Interviewer: This site on a bacterial limonene-1,2-epoxide hydrolase mixes greasy side chains with exposed backbone and charged groups. How does a nanobody cover such a surface without stranding polar atoms away from water?

The target sequence is: MENHSVYSVGTAKEVVLALINAINHEDFQGARAYASTDMQFQGVLGAHYGAEAYFLDMEKMKLKYDIKRIFADGNDVCLLYNLDISGVTIFSCGWYHVEDGRVKSLKVVFDPRPILEKKK

The starting nanobody is: EVQLVESGGGLVQAGGSLRLFCAASGFTVSTYTMAWLRQAPGKRREWVAMIFQAGYTDYADSVKDRFTISRDNAKNTVSLQMNSLKPEDTAIYFCAAASYLFTDKDLDYDHWGQGTQVTVSS

Predicted starting complex, target first:
Amino acid sequence: MENHSVYSVGTAKEVVLALINAINHEDFQGARAYASTDMQFQGVLGAHYGAEAYFLDMEKMKLKYDIKRIFADGNDVCLLYNLDISGVTIFSCGWYHVEDGRVKSLKVVFDPRPILEKKK
Amino acid sequence: EVQLVESGGGLVQAGGSLRLFCAASGFTVSTYTMAWLRQAPGKRREWVAMIFQAGYTDYADSVKDRFTISRDNAKNTVSLQMNSLKPEDTAIYFCAAASYLFTDKDLDYDHWGQGTQVTVSS
């Protein structure tokens, strides 16, 4: 009975990986499909309310995620990754909460000191 | 209408101090990345300092430890305290605002002020 479809709603992990893959390929229009329109982003430097504000920022940054580990517990996903920003590699953690196959919220932590200009 | 208006520029002797102010209207400074840039005669405009939405600050190497960017949310202003001024700090200083959290420090600002002249005599 349940054997008739392989196209089920993805797990939270699968949703986050699809979002990251789209961002890595600079498919920002496609990436929007994996986020709720009211997505809340909280980062180290500031926050965005709404998916459009988040993706406009992502479109400017064109980040390339180097995924190191991914963990999931139900609808919560923790992504550990490296980014290269301004010639510096930054280790980061993102906490994604997924609802109805879309990222509803994202909180990111990383040490911002390497990307801030400081006396050497 | 969005406006940024700088004030506090003037003539000061080397080694002196000056405080610039940027008054914002039409948006809230705490929801933007705010920056100061400067342009010396015959030179390209260069980034000086910024304050991120979350309150972190960043400075160009040439002004680090001498200049301090601050934000007053109640007055909707940003300021630049400039200490130990040098003749090479002489420039027109611009206040700028970006809605993006990461931005090209020299180029990606949504709003600009008119600039205020700072002249440092030797």
């Amino acid at each position: 009975m349940e054997n008739h479809s392989v196209y089920s709603v993805g797990t939270a992990k699968e949703v986050v990986l699809a979002l990251i893959n789209a961002i890595n390929h600079e498919d920002f229009q496609g990436a929007r499909a994996y986020a709720s329109t009211d997505m809340q982003f909280q980062g180290v430097l500031g926050a965005h309310y709404g998916a459009e504000a988040y993706f406009l920022d992502m479109e400017k940054m064109k980040l390339k995620y180097d995924i190191k580990r991914i963990f999931a517990d139900g609808n919560d996903v923790c992504l550990l990754y490296n980014l290269d920003i301004s010639g510096v590699t930054i280790f980061s953690c993102g906490w994604y909460h997924v609802e109805d196959g879309r990222v509803k919220s994202l909180k990111v932590v990383f040490d911002p000191r390497p990307i801030l200009e400081k006396k050497k | 209408e969005v406006q940024l208006v700088e004030s506090g520029g003037g003539l000061v002797q080397a080694g002196g101090s000056l405080r610039l102010f940027c008054a914002a209207s039409g948006f809230t400074v705490s929801t933007y990345t705010m920056a100061w840039l400067r342009q010396a005669p015959g030179k390209r405009r260069e980034w000086v300092a910024m304050i991120f939405q979350a309150g972190y600050t960043d400075y160009a190497d040439s002004v680090k430890d001498r200049f301090t960017i601050s934000r007053d949310n109640a007055k909707n202003t940003v300021s630049l305290q400039m200490n130990s001024l040098k003749p090479e700090d002489t420039a027109i200083y611009f206040c700028a605002a970006a809605s993006y959290l990461f931005t090209d420090k020299d180029l990606d600002y949504d709003h600009w002020g008119q600039g205020t002249q700072v002249t440092v005599s030797s």

Designer: We can compare variants, each against the best design so far, called the parent. All structures and binding effects here are computed, and however reasonable they look, none is measured. Numbering is sequential along each chain, with no antibody scheme.

Interviewer: What does A54G do in the binder's CDR2 loop?

Designer: The predicted effect is strongly negative. In the parent, A54 rests against target L45 and shares a backbone hydrogen bond with it. The variant cannot be placed reliably, perhaps because glycine removes the methyl group and loosens the loop.

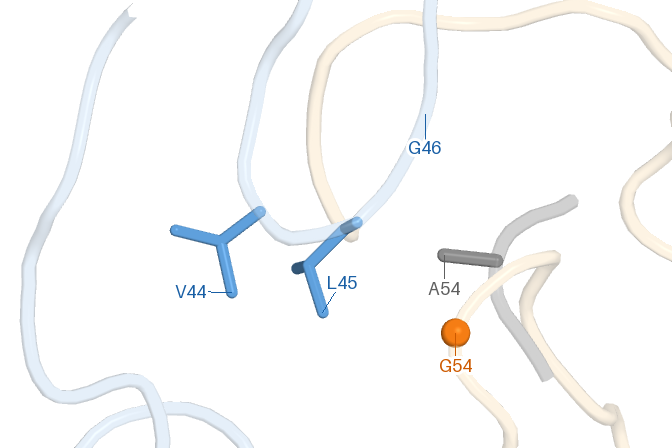
A54G beside target V44, L45 and G46, with the old side chain gray, the new one orange and target residues blue. In every panel, a dashed line is a polar contact in that particular model; a bond that most other predictions lack is treated as absent in the text.

Interviewer: And A54V, at the same position?

Designer: It is far inferior by the score, again without a dependable binding arrangement. A branched side chain may be too bulky where the two backbones approach so closely.

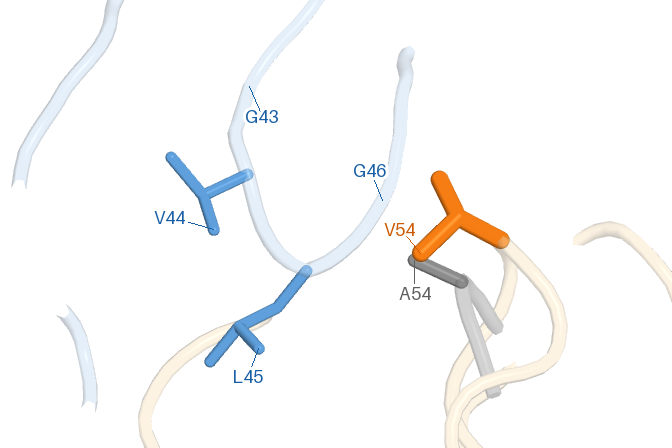
A54V with target G43, V44, L45 and G46.

Interviewer: What about D58A, further along CDR2?

Designer: The predicted effect is positive, and this variant becomes the parent. Both residues touch target L116, and alanine plausibly spares the cost of holding a charge against leucine. The binder also shifts on the target, so the benefit may not be purely local.

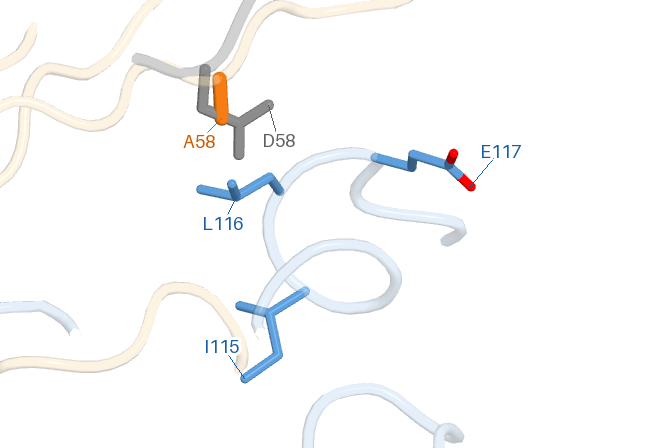
D58A with target I115, L116 and E117.

Interviewer: How does T103Y fare in CDR3?

Designer: It is about level by the score, so the parent stays. Threonine only grazes target S86 and K118, whereas tyrosine lies against I115, and binder K105 gains contact with target K120. Extra contact does not automatically improve a design.

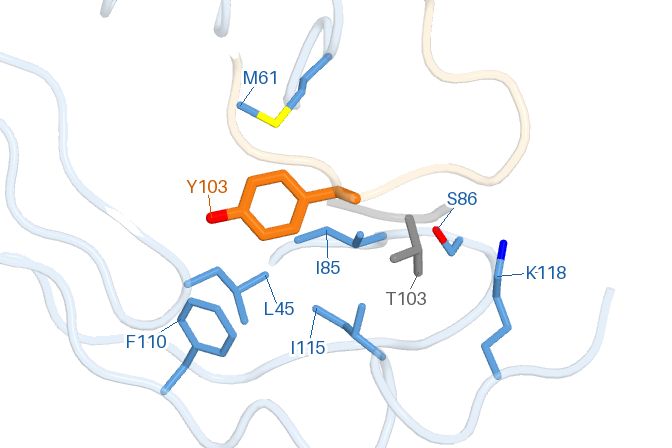
T103Y amid target residues including S86, I115 and K118.

Interviewer: Back in CDR2, what follows from Y56R?

Designer: A large negative predicted effect. The parent's tyrosine covers a nonpolar patch formed by target V44, L45, P112 and L116. No trustworthy pose emerges with arginine, whose flexible, charged side chain probably suits that patch poorly.

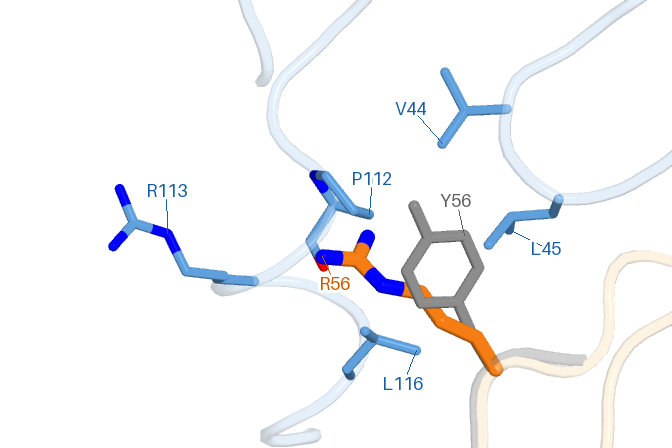
Y56R laid onto the earlier design's pose, with target V44, L45, P112, R113 and L116.

Interviewer: What happens with F102W in CDR3?

Designer: This variant is superior by the score and is carried forward. Phenylalanine contacts target L45, M61, I85 and F110, while tryptophan contacts L45, I85, I115 and K119. The larger ring may span this mostly hydrophobic surface better. Meanwhile, binder D108 gains a salt bridge to target K60, and binder A58 trades target L116 for K119.

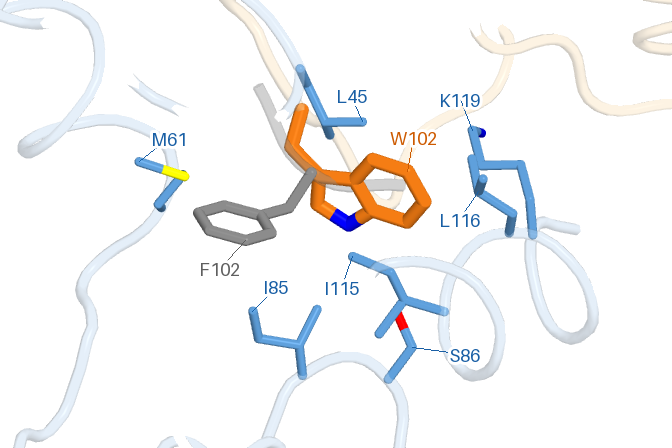
F102W amid target residues including L45, M61, I85, I115 and K119.

Interviewer: And Q53R in CDR2?

Designer: The predicted effect is sharply negative. Both residues hydrogen-bond to the backbone of target L45 and A47. Arginine adds a bond to target H48 but loses glutamine's packing against G46. That close fit may matter more than the added bond.

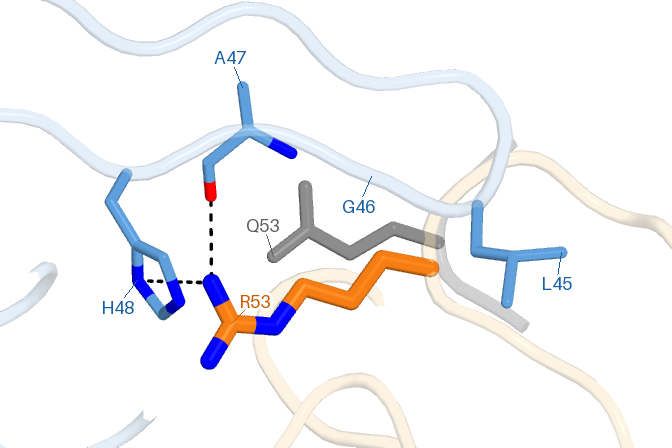
Q53R with target L45, G46, A47 and H48.

Interviewer: What does the substitution W102K do?

Designer: It leaves the design inferior by the score. Lysine holds no lasting contact with the target, giving up the ring's packing on L45, I85, I115 and K119. A new contact between binder D61 and target K120 apparently cannot compensate.

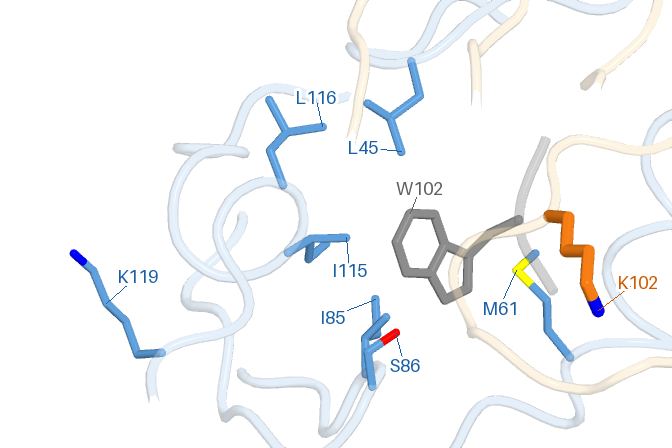
W102K amid target residues including L45, I85, I115 and K119.

Interviewer: How about F52M in CDR2?

Designer: By the score, it is far inferior. Methionine touches target L45 and L116 just as phenylalanine does, so the contacts do not explain the drop.

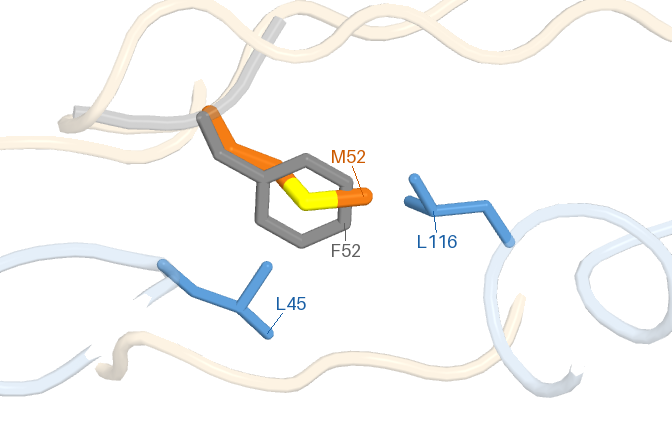
F52M with target L45 and L116.

Interviewer: What does A54G do in the present parent?

Designer: Its predicted effect is negative here too. This time the modelled complex retains the backbone hydrogen bond to target L45 but loses the packing against it, suggesting that alanine's methyl group itself contributes.

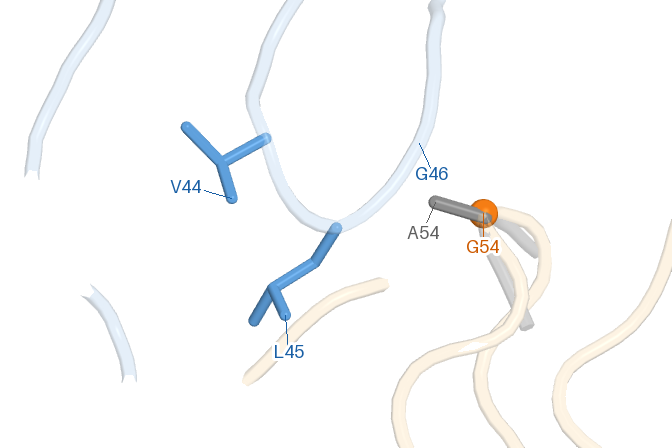
A54G with target V44, L45 and G46.

Interviewer: And Y56F, which removes a hydroxyl?

Designer: That variant is inferior by the score. The ring still covers target V44, L45, P112 and L116. Tyrosine's hydroxyl has no identified bonding partner on the target, so its advantage remains unexplained.

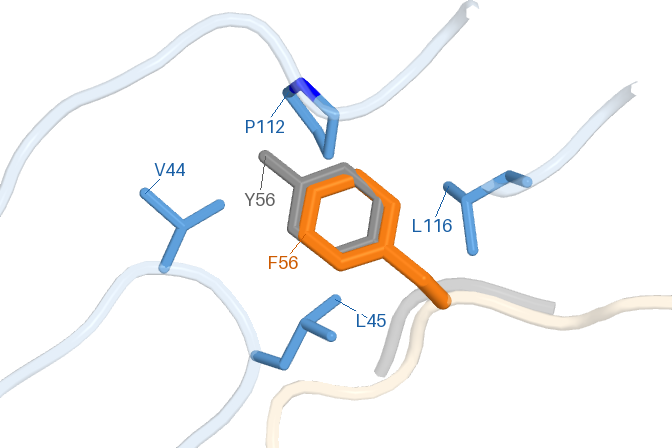
Y56F with target V44, L45, P112 and L116.

Interviewer: What comes of T103P in CDR3?

Designer: A strongly positive predicted effect, making this the new parent. The backbone hydrogen bond to target K119 persists, and the gains appear next door. Binder L101 now touches target D57, while target K60 gains a hydrogen bond from the backbone of binder W102 and a salt bridge with binder D104. Proline restricts backbone rotation and may hold the loop in a shape that presents these neighbours well.

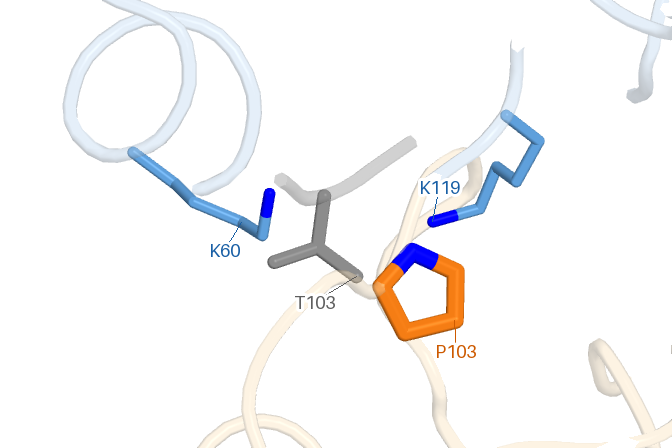
T103P with target K60 and K119.

Interviewer: What about a proline in CDR2, T57P?

Designer: The predicted effect is roughly neutral, and it is not kept. Either residue merely brushes target L116. Binder Y56 loses its contact with target L45, at no evident cost.

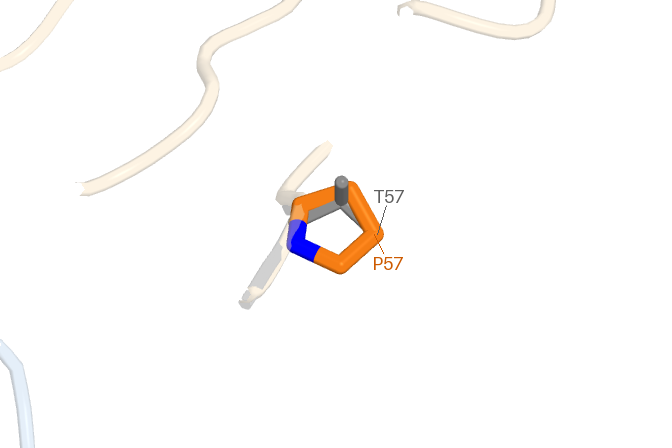
T57P, with no target residue near enough to be drawn.

Interviewer: How does F52S compare with the parent?

Designer: They are about equal by the score, so phenylalanine stays. Serine loses target L116 but still touches L45 and adds a hydrogen bond to its backbone, which may offset the lost packing. Methionine makes no such bond, though that comparison involves a different parent.

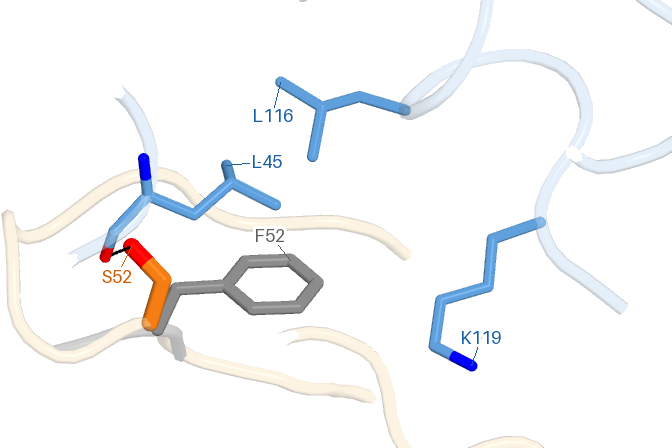
F52S with target L45, L116 and K119.

Interviewer: And S99N in CDR3?

Designer: The score is essentially unchanged, and the parent stands. Both small polar residues only skim target H48 and D57, consistent with a position at the margin of the interface.

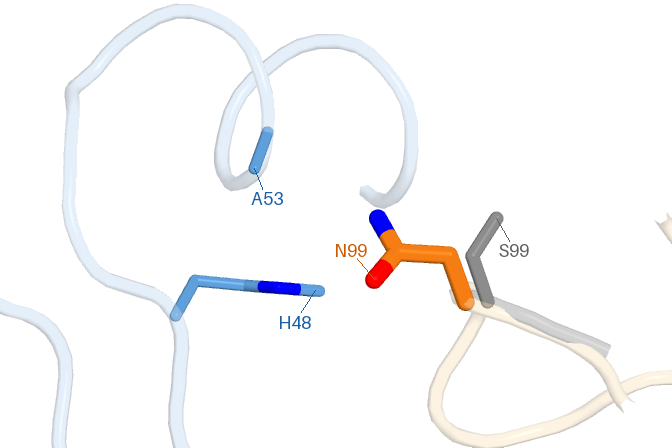
S99N with target H48 and A53.

Interviewer: What does D104E do in the same loop?

Designer: Its predicted effect is about neutral, so aspartate is retained. Both acids form the salt bridge with target K60, whose flexible side chain can probably accommodate either length.

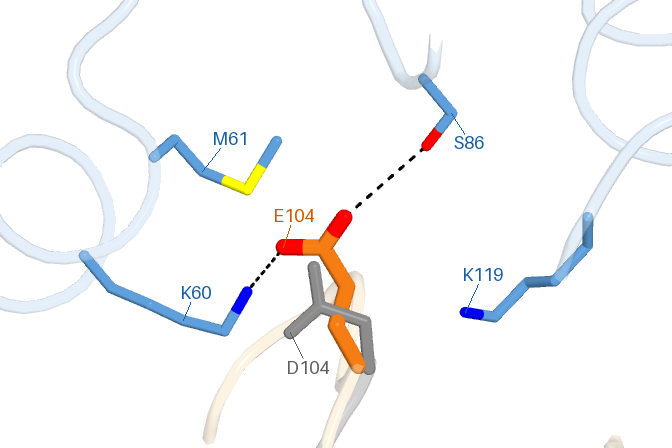
D104E with target K60, M61, S86 and K119.

Interviewer: What about A58Q in CDR2?

Designer: It is inferior by the score. Alanine rests on target K119, whereas glutamine touches L116 and hydrogen-bonds to the backbone of I115 and K118. Around it, binder W47 loses target K120, binder M50 loses target K119, and binder W102 exchanges target M61 for K120. The longer side chain seems to win its bonds at the expense of surrounding packing.

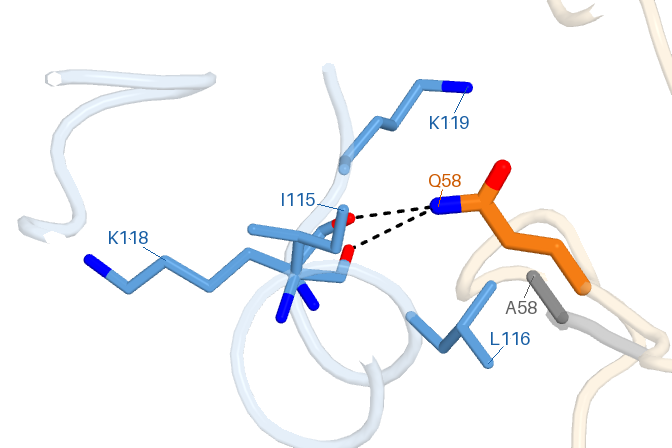
A58Q with target I115, L116, K118 and K119.

Interviewer: And P103H in CDR3?

Designer: The predicted effect is heavily negative. Histidine scarcely reaches target K119, and the backbone hydrogen bond there disappears. So do binder L101's packing on target D57 and the bonds from binder W102 and D104 to target K60. This supports the inference that proline organizes the loop.

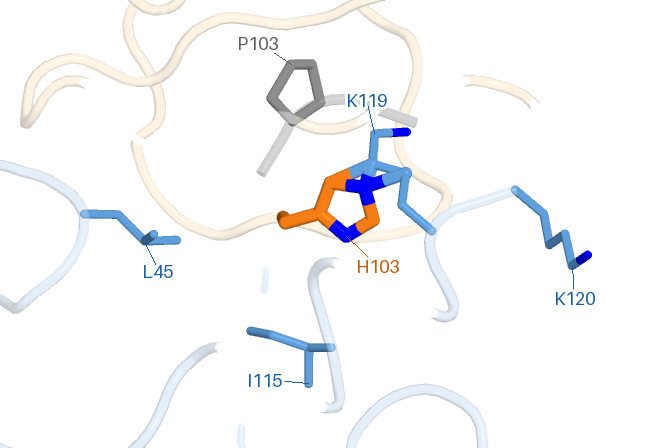
P103H, with the old binder laid onto the new pose, beside target L45, I115, K119 and K120.

Interviewer: Which design ranks highest overall?

Designer: The one carrying D58A, F102W and T103P. It is far superior to the start by the score, and its interface is predicted with confidence.

Its sequence is: EVQLVESGGGLVQAGGSLRLFCAASGFTVSTYTMAWLRQAPGKRREWVAMIFQAGYTAYADSVKDRFTISRDNAKNTVSLQMNSLKPEDTAIYFCAAASYLWPDKDLDYDHWGQGTQVTVSS

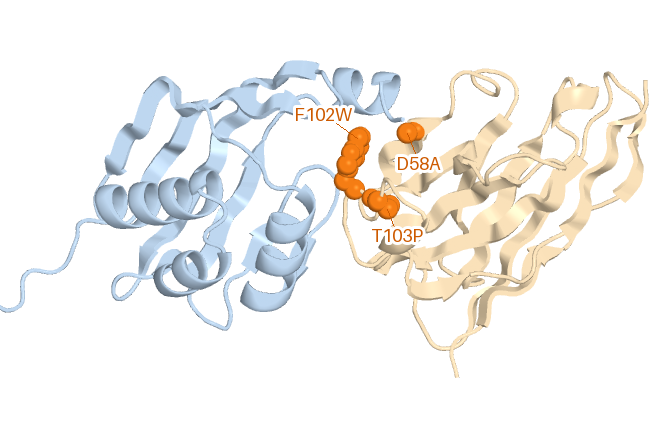
The whole final complex, with the target pale blue, the binder pale orange and side chains that differ from the start as orange spheres.

Interviewer: What does this target want from a binder?

Designer: The predictions favor a CDR2 fitted closely around target L45. Binder Q53 and A54 supply backbone hydrogen bonds, with glutamine preferred over arginine and alanine over both glycine and valine. Binder Y56 covers the adjoining nonpolar patch, position 52 accepts phenylalanine or a hydrogen-bonding serine, and position 58 does best with small, uncharged alanine.

In CDR3, they favor a large aromatic at 102 against target L45, I85 and I115, followed by proline at 103. Binder Y100 and L101 add packing, and the acids at 104 and 108 pair with target K60, with either acid serving at 104. In the binder's framework, W47 meets target K119 and K120, while peripheral binder positions 57 and 99 tolerate the substitutions tried.

The predictions argue against a positive charge in place of the rings at 56 and 102, removing the hydroxyl at 56, methionine at 52, histidine at 103, and longer side chains at 53 or 58 that add hydrogen bonds while giving up existing packing.